A binder for this site on a PIN domain-containing protein from Balneolaceae had to cover a chemically mixed surface, where greasy side chains lay among charged groups and exposed backbone. Burying the former is favorable, whereas burying the latter costs energy unless they find hydrogen-bond partners. All structures and binding effects here were computed, and none was measured.

Target sequence: MTFLDTNICLDLLAKRSPWHEDAEQLVAFHIKKSMKLGVSTISIPILTFLLKRYHKEIDTKNVLCNLIKFIGLLDVNRKMTEAAINSTWKDIEDCMQYECARYHNALMIITRNKQDFNQSEIPVMTSAEWVKEFCN

Starting nanobody: QVQLVESGGGLVQAGGSLRLSCTASGRTSSIFAMAWFRQAPGKEREFLATVYTKSGTTYYMDSVKGRFTISRDKGKNTVYLQMDSLKPEDTAVYYCTANNLEDFDKYYWGQGTQVTVSS

The predicted pose of the binder on its target:
Amino acid sequence: MTFLDTNICLDLLAKRSPWHEDAEQLVAFHIKKSMKLGVSTISIPILTFLLKRYHKEIDTKNVLCNLIKFIGLLDVNRKMTEAAINSTWKDIEDCMQYECARYHNALMIITRNKQDFNQSEIPVMTSAEWVKEFCN
Amino acid sequence: QVQLVESGGGLVQAGGSLRLSCTASGRTSSIFAMAWFRQAPGKEREFLATVYTKSGTTYYMDSVKGRFTISRDKGKNTVYLQMDSLKPEDTAVYYCTANNLEDFDKYYWGQGTQVTVSS
């Protein structure tokens, strides 16, 4: 399973240039090859806030409903949350996403900012790096 | 199916070096990553490093970065782990893994090779 950081999902949903093009190719490749994608449940309220505040033209519920048809919505439980709070990670949200990815056996994490995941035991790529490795 | 055979393990003095190798056979054409894990006695298995087969891009755990180097032989489905500045804490069974596109979520595992670092 390939795990998507919240910012990758935002690039897709809000079509944020230049990043959305590689993210779209990544998703299309996963769908075509029946390869699993995942996103954490904590990403949904964050995406909802960002879309409603900065992308008011977008029907937030509709785009989120469509997103989760193709991207698996992965649970974040108390144990993952406690692990993030007690961790050495600077950003608790990023650590919660990492713990979610780890629990659900992600092979890689896709993000715009690899430094946010510099303590990850899971390989980390940008969408551009992923497209270069798998699509070209 | 993919089969993996590790070699190059053994006994080495602290501060020394060792080179592990792993060769993949079987359905190797769709292998997209090869990696190394280790397991010390009484501990959980630990990821160390991976190499992606198309670009040669590598990823390392901080605990081994700068001391260990993952590389591969072009076209031979062989991955290496060069281990330098070895410490007694590096004593473990070292496992080679592969991932392929046909079984995207599956790790193929070798049988492991013992590395023992003496004081």
């Amino acid at each position: 399973m390939t795990f998507l950081d919240t910012n990758i999902c935002l690039d897709l949903l809000a079509k944020r240039s230049p990043w959305h093009e590689d993210a779209e190719q990544l998703v299309a490749f996963h769908i075509k090859k029946s390869m699993k994608l995942g996103v954490s449940t904590i990403s949904i309220p964050i995406l909802t806030f960002l879309l409603k505040r900065y992308h008011k033209e977008i029907d937030t519920k509709n785009v989120l409903c469509n997103l989760i048809k193709f991207i698996g919505l992965l649970d974040v439980n108390r144990k993952m949350t406690e692990a993030a709070i007690n961790s050495t990670w600077k950003d608790i949200e990023d650590c919660m996403q990492y713990e979610c990815a780890r629990y659900h056996n992600a092979l890689m994490i896709i993000t715009r900012n690899k430094q946010d995941f510099n303590q990850s035991e899971i390989p980390v790529m940008t969408s551009a790096e992923w497209v270069k490795e798998f699509c070209n | 199916q993919v089969q993996l055979v590790e070699s190059g393990g053994g006994l080495v003095q602290a501060g020394g070096s060792l080179r592990l190798s792993c060769t993949a056979s079987g359905r190797t054409s769709s292998i997209f990553a090869m990696a190394w894990f280790r397991q010390a006695p009484g501990k959980e298995r630990e990821f160390l490093a991976t190499v992606y087969t198309k670009s040669g891009t590598t990823y390392y755990m901080d605990s081994v970065k700068g001391r260990f180097t993952i590389s591969r032989d072009k076209g031979k489905n062989t991955v290496y782990l060069q281990m330098d500045s070895l410490k007694p804490e590096d004593t473990a069974v070292y496992y080679c893994t592969a991932n392929n596109l046909e079984d995207f979520d599956k790790y193929y595992w070798g049988q492991g090779t013992q590395v023992t670092v003496s004081s």

Numbering ran sequentially along each chain, without an antibody scheme. Each variant was compared with the reference, the best design up to that point, which changed only where stated.

Ala33Met lengthened a binder CDR1 residue that had no steady target contact. The variant was predicted to be a weaker binder than the reference. Met33 reached target Leu107, but binder Tyr59 lost its hydrogen bond to the backbone of target Ile122, so the extra bulk may have shifted the fit.

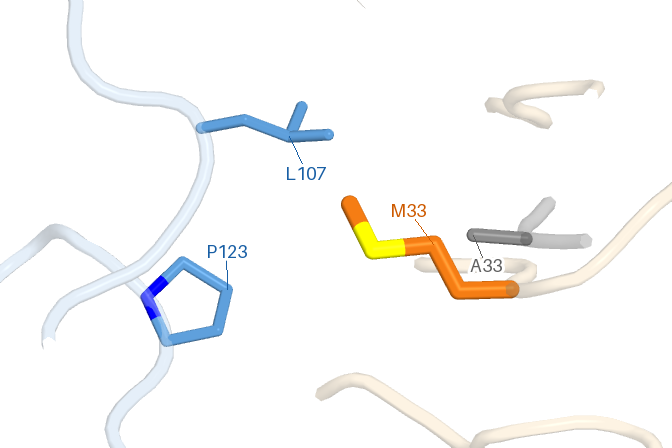
Ala33Met near target Leu107 and Pro123, with the old side chain gray, the new one orange and target residues blue, as in all close-ups. Here and below, any dashes link polar atoms that lie close in one sampled model; the description keeps to bonds found in a majority of the models.

Phe32Met/Ser55Asp changed a binder ring resting on target Phe134 and a CDR2 serine that hydrogen-bonded to target Glu133 through both backbone and side chain. Predicted affinity fell sharply, and no reliable complex emerged. Losing the ring or placing a carboxylate beside a glutamate could each have been responsible.

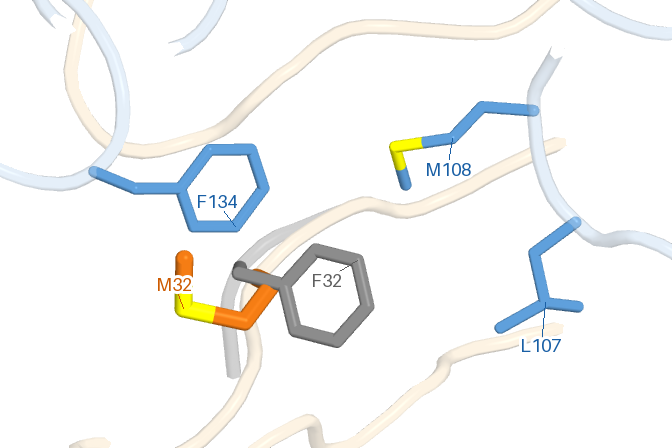
Phe32Met, laid onto the earlier pose, near target Leu107, Met108 and Phe134.

Tyr52Ser removed a CDR2 ring that lay against target Met125 and Glu133. The result was modelled as a far looser binder, with no dependable placement on the target. Serine was probably too small to cover that surface.

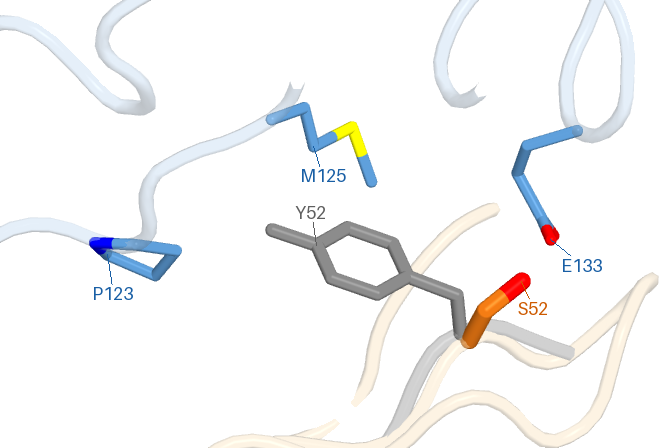
Tyr52Ser, laid onto the earlier pose, near target Pro123, Met125 and Glu133.

Tyr52Phe/Tyr107Arg took the hydroxyl off that ring and replaced a CDR3 tyrosine touching target Leu107. Our model estimated that binding was essentially unchanged. Phe52 kept its contacts and added target Pro123, while Arg107 only grazed Leu107. Binder Phe47 gained target Glu121, and binder Leu101 lost target Met35. Neither tyrosine seemed indispensable, though opposing effects could have cancelled.

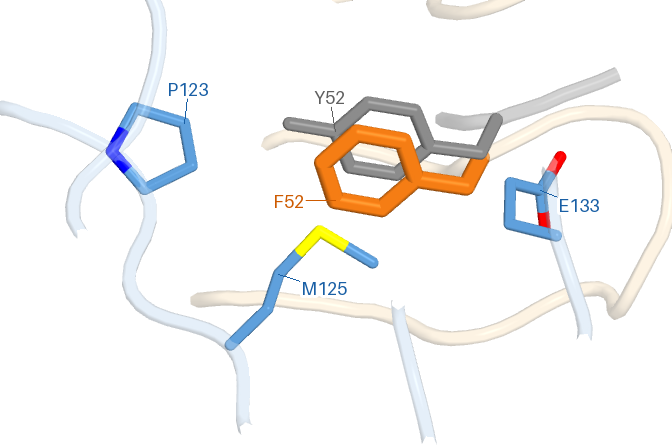
Tyr52Phe near target Pro123, Met125 and Glu133.

Leu101Val/Tyr107Ser shrank two CDR3 residues, the leucine that met target Met35 and Phe134 and the tyrosine on target Leu107. This mutant was expected to bind far less avidly than the reference. Its pose was uncertain. Reduced hydrophobic coverage was a plausible cause, but neither edit was tested alone.

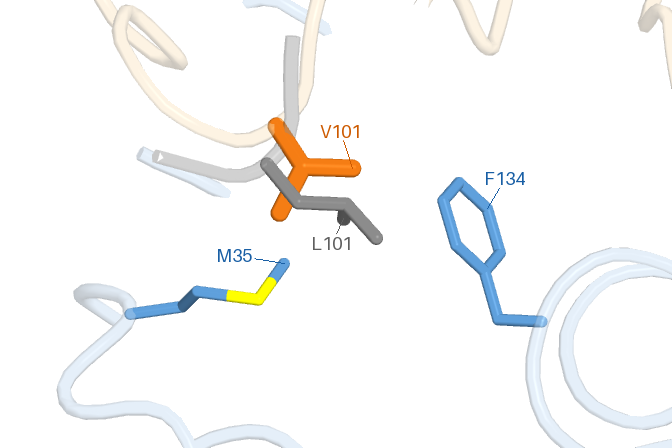
Leu101Val near target Met35 and Phe134.

Phe32Trp enlarged the binder ring on target Phe134. The variant was a much weaker binder in the prediction and could not be placed with confidence. The space may have suited a phenyl ring too closely to admit an indole.

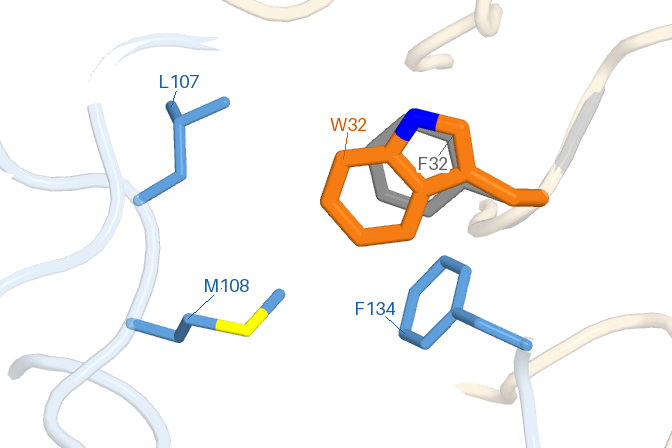
Phe32Trp near target Leu107, Met108 and Phe134.

Tyr52Phe/Thr57Ser again altered the ring on target Met125 and Glu133, this time alongside a CDR2 threonine with no steady contact. Computed affinity decreased. Phe52 held both partners and Ser57 found none. Binder Phe47 gained target Glu121, while binder Lys54 stopped packing against target Asn136. These contacts did not clearly explain the decline.

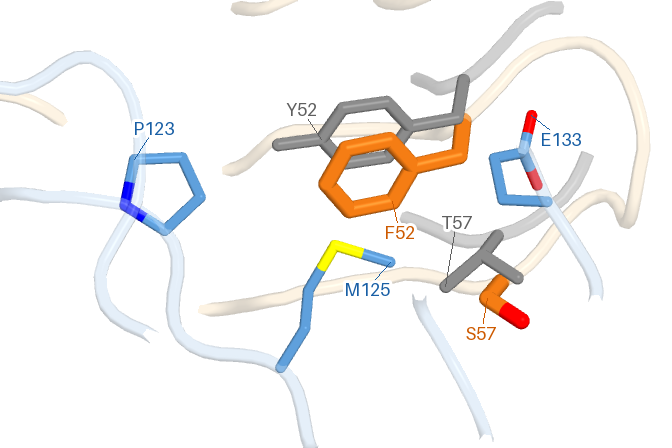
Tyr52Phe/Thr57Ser near target Pro123, Met125 and Glu133.

Tyr52Val/Tyr59Leu made two CDR2 aromatics aliphatic. Tyr52 had covered target Met125 and Glu133, and Tyr59 had lain along target Ile122, Pro123 and Val124, hydrogen-bonding to the backbone of Ser120 and Ile122. The pair gave a far looser predicted binder, without a trustworthy pose. Two flat surfaces and a hydroxyl had gone at once, so their costs could not be separated.

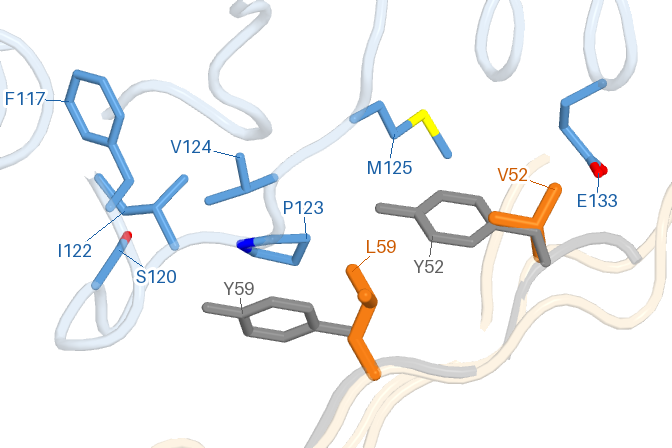
Tyr52Val/Tyr59Leu, laid onto the earlier pose, near target Ser120, Ile122, Pro123, Met125 and Glu133.

Phe104Met replaced the CDR3 ring that contacted target Met1, Met35, Leu107 and Met108. The model estimated greatly diminished binding and settled on no convincing arrangement. Hydrophobicity alone was apparently not enough, perhaps because a flexible chain could not reproduce the ring's shape.

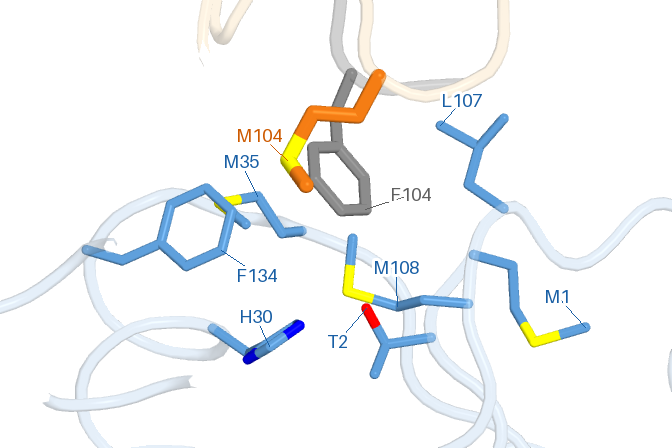
Phe104Met near target Met1, Met35, Leu107 and Met108.

Tyr52Trp/Tyr107Arg enlarged the ring on target Met125 and Glu133 and replaced the tyrosine on target Leu107. The mutant was expected to bind more avidly, and it became the reference. Trp52 kept both contacts and added target Met108 and Pro123, while Arg107 hardly met Leu107. Binder Phe47 gained target Glu121, and binder Met61 gained target Ser120. The neutral Tyr52Phe/Tyr107Arg variant differed only at position 52, which pointed to the indole and probably to its broader surface.

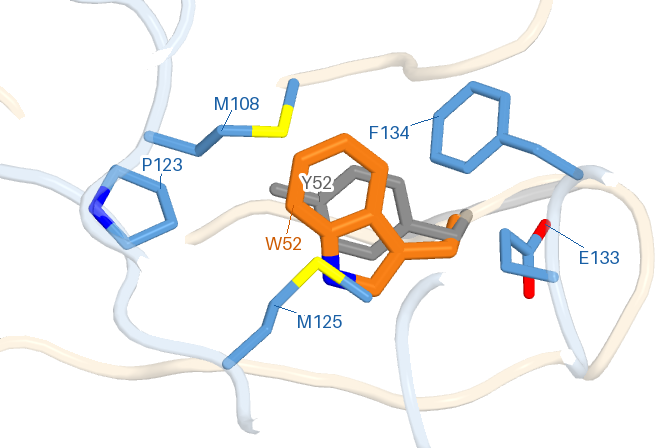
Tyr52Trp near target Met108, Pro123, Met125 and Glu133.

Phe104Asp put a charge in place of the ring on target Met1, Met35, Leu107 and Met108. This variant was predicted to be weaker than the new reference. Asp104 touched Met35 and hydrogen-bonded to the target backbone at Met1 and Lys36, and binder Asp105 formed a salt bridge with Lys36. Binder Phe32 picked up target Met108 as Trp52 lost it, and binder Thr53 and Tyr59 each lost a hydrogen bond. The polar gains seemingly fell short of repaying the losses.

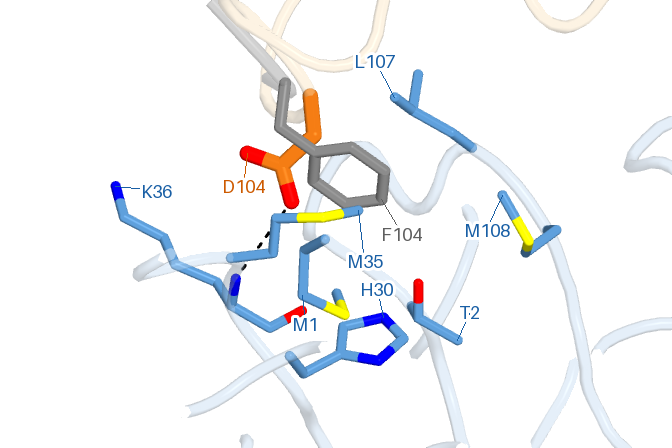
Phe104Asp near target Met1, Met35, Lys36, Leu107 and Met108.

Thr50Asn/Phe104Glu exchanged the same ring, together with a CDR2 threonine on target Pro123. Predicted affinity was roughly maintained. Asn50 stayed on Pro123, and Glu104 retained only target Met35. Binder Asp105 traded its hydrogen bond to target Met1 for a salt bridge with Lys36, and target Phe134 lost binder Leu101 but gained Trp52. This rearrangement may have compensated for the ring, although Asn50 could also have contributed.

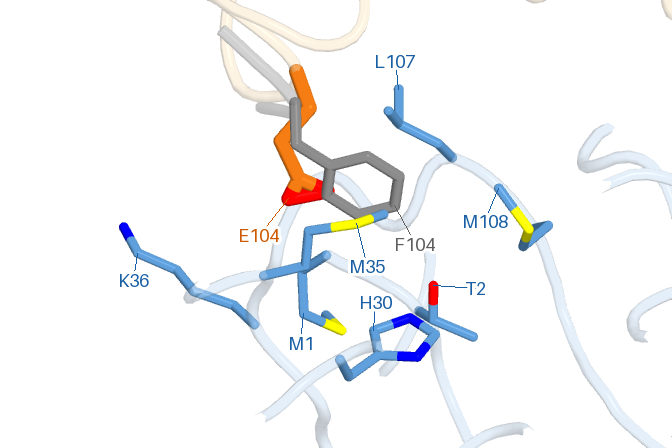
Phe104Glu near target Met1, Met35, Lys36, Leu107 and Met108.

Lys54Tyr altered a CDR2 residue that lay against target Glu133 and Asn136, sharing a backbone hydrogen bond with the first and bonding to the backbone of the second. The outcome was a far looser binder in the model. Tyr54 preserved everything except the bond to Asn136. That bond probably mattered, as may the positive charge near Glu133 and the end of the target chain.

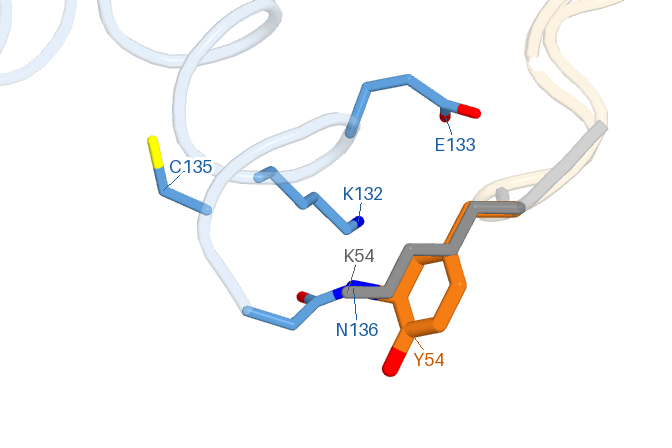
Lys54Tyr near target Lys132, Glu133, Cys135 and Asn136.

Ser55Thr/Tyr59Leu added a methyl to the serine bonded to target Glu133 and replaced the tyrosine bonded to the backbone of target Ser120 and Ile122. Our model estimated a large loss of binding and found no secure pose. Tyr59Leu had now appeared in two such variants, which cast suspicion on it without clearing Thr55.

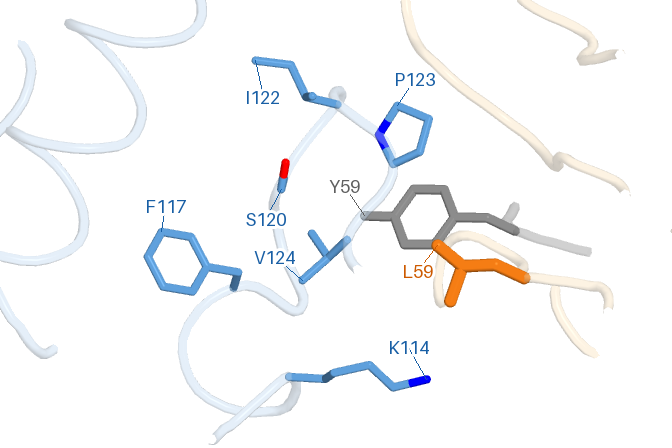
Tyr59Leu near target Ser120, Ile122, Pro123 and Val124.

Ala33Met was tried again, now alongside Trp52 and Arg107, with the alanine still lacking a steady contact. The mutant was expected to bind more avidly and was adopted as the reference. Met33 only brushed target Leu107 and Pro123. Binder Ser55 settled against target Lys132 and Glu133, and binder Tyr59 exchanged a backbone hydrogen bond at target Ile122 for one at Phe117. Binder Trp52 lost target Met108, and Thr53 lost its bond to target Glu133. The contacts offered no simple explanation, but the edit's effect evidently depended on its background.

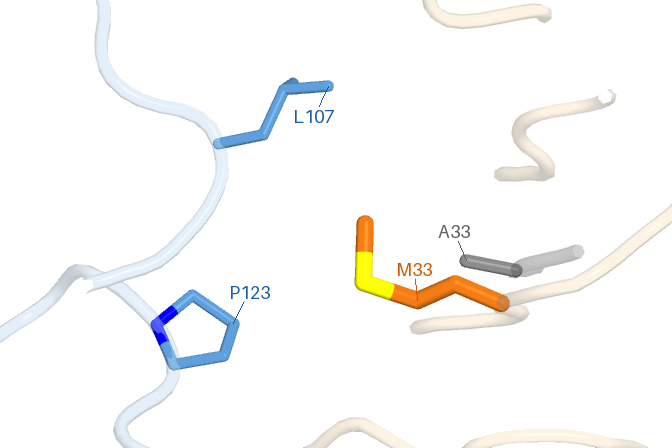
Ala33Met near target Leu107 and Pro123.

Thr53Trp/Thr58Gly changed two CDR2 threonines that lightly touched target Glu133 and Lys114, respectively. The variant was predicted to be a stronger binder and was carried forward as the reference. Trp53 made a backbone hydrogen bond to Glu133, and Gly58 had no steady contact. Binder Trp52 regained target Met108, Tyr59 regained its bond to target Ile122, and Lys54 bonded to the backbone of target Lys132, though Ser55 and Phe47 lost some packing. The loop may have seated better, but neither edit could be credited alone.

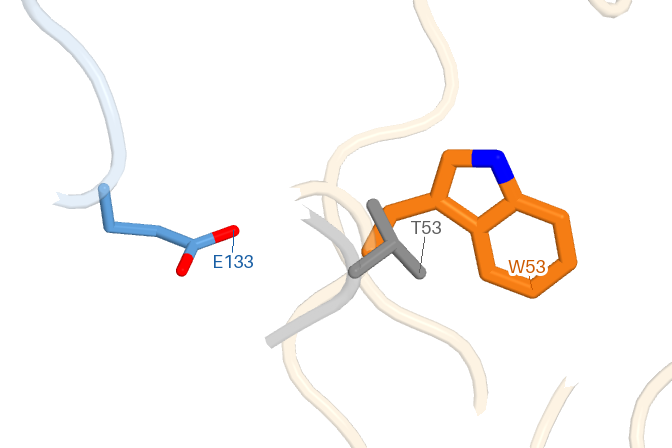
Thr53Trp near target Glu133.

Tyr59Gly deleted the side chain that lay along target Ile122, Pro123 and Val124 and bonded to the backbone of Ser120 and Ile122. Computed affinity dropped steeply. Gly59 made no lasting contact, and binder Lys54 lost its bond to target Lys132. New packing of binder Met33 on Pro123 apparently could not replace the tyrosine anchor.

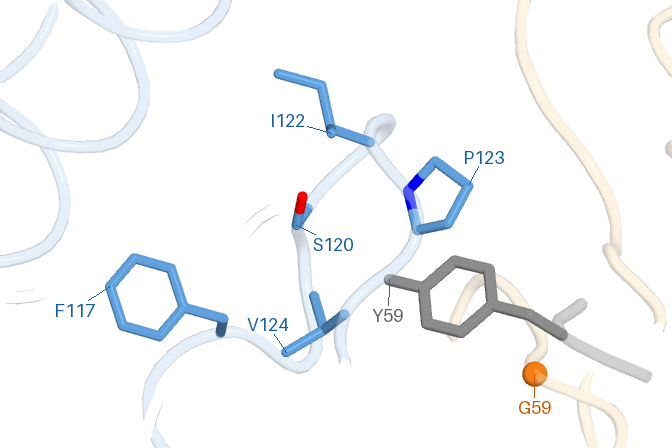
Tyr59Gly near target Ser120, Ile122, Pro123 and Val124.

Tyr59Phe/Phe104Val removed only the hydroxyl of that tyrosine and shrank the ring on target Met1, Met35, Leu107 and Met108. The resulting binder was modelled as far looser. Phe59 kept its packing but not its hydrogen bonds, and Val104 reached only Met35. Binder Lys54 again lost its bond to target Lys132, and binder Asn99 left Leu107. Either edit could have caused the decline.

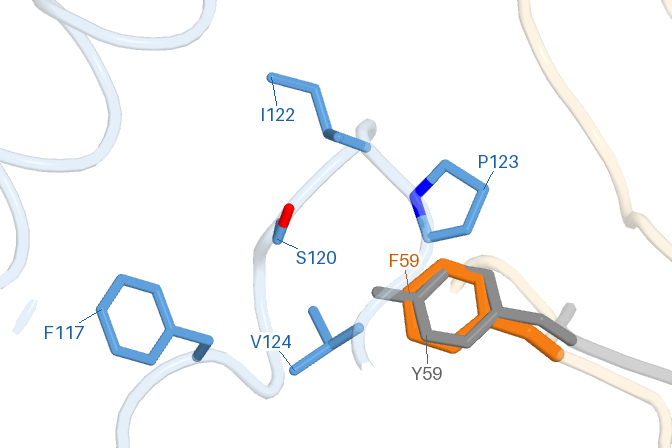
Tyr59Phe near target Ser120, Ile122, Pro123 and Val124.

The best design carried Ala33Met/Tyr52Trp/Thr53Trp/Thr58Gly/Tyr107Arg. It was predicted to bind far better than the starting nanobody, with a confidently modelled interface.

Final sequence: QVQLVESGGGLVQAGGSLRLSCTASGRTSSIFMMAWFRQAPGKEREFLATVWWKSGTGYYMDSVKGRFTISRDKGKNTVYLQMDSLKPEDTAVYYCTANNLEDFDKRYWGQGTQVTVSS

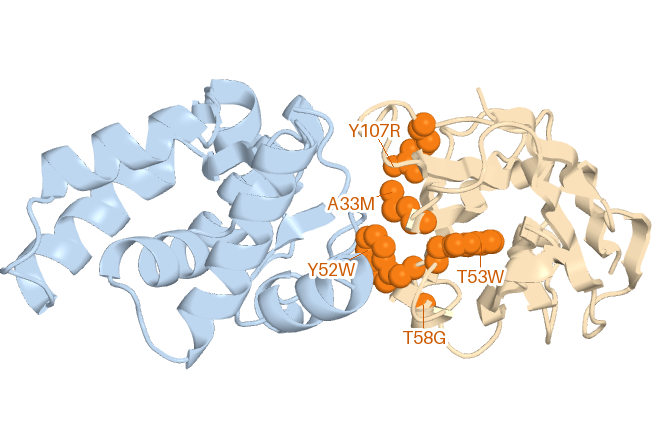
The final complex, with the target pale blue, the binder pale orange and side chains differing from the start as orange spheres.

For this target, the predictions favored a large aromatic at binder position 52, preferably tryptophan, spread over target Met108, Pro123, Met125 and Glu133. They favored tyrosine at 59, offering both a ring and a hydroxyl to the target stretch from Ser120 to Val124. Binder Lys54 and Ser55 supplied hydrogen bonds around target Glu133, with the lysine also reaching Asn136. Binder Phe32 and Leu101 covered target Phe134, and Phe104 filled the methionine-rich patch, although glutamate was tolerated there alongside Asn50. Met33 helped only with Trp52 and Arg107 present, and Trp53 and Gly58 were supported only as a pair. The predictions argued against small residues at 52 or 59, tryptophan at 32, tyrosine at 54, and methionine or aspartate at 104.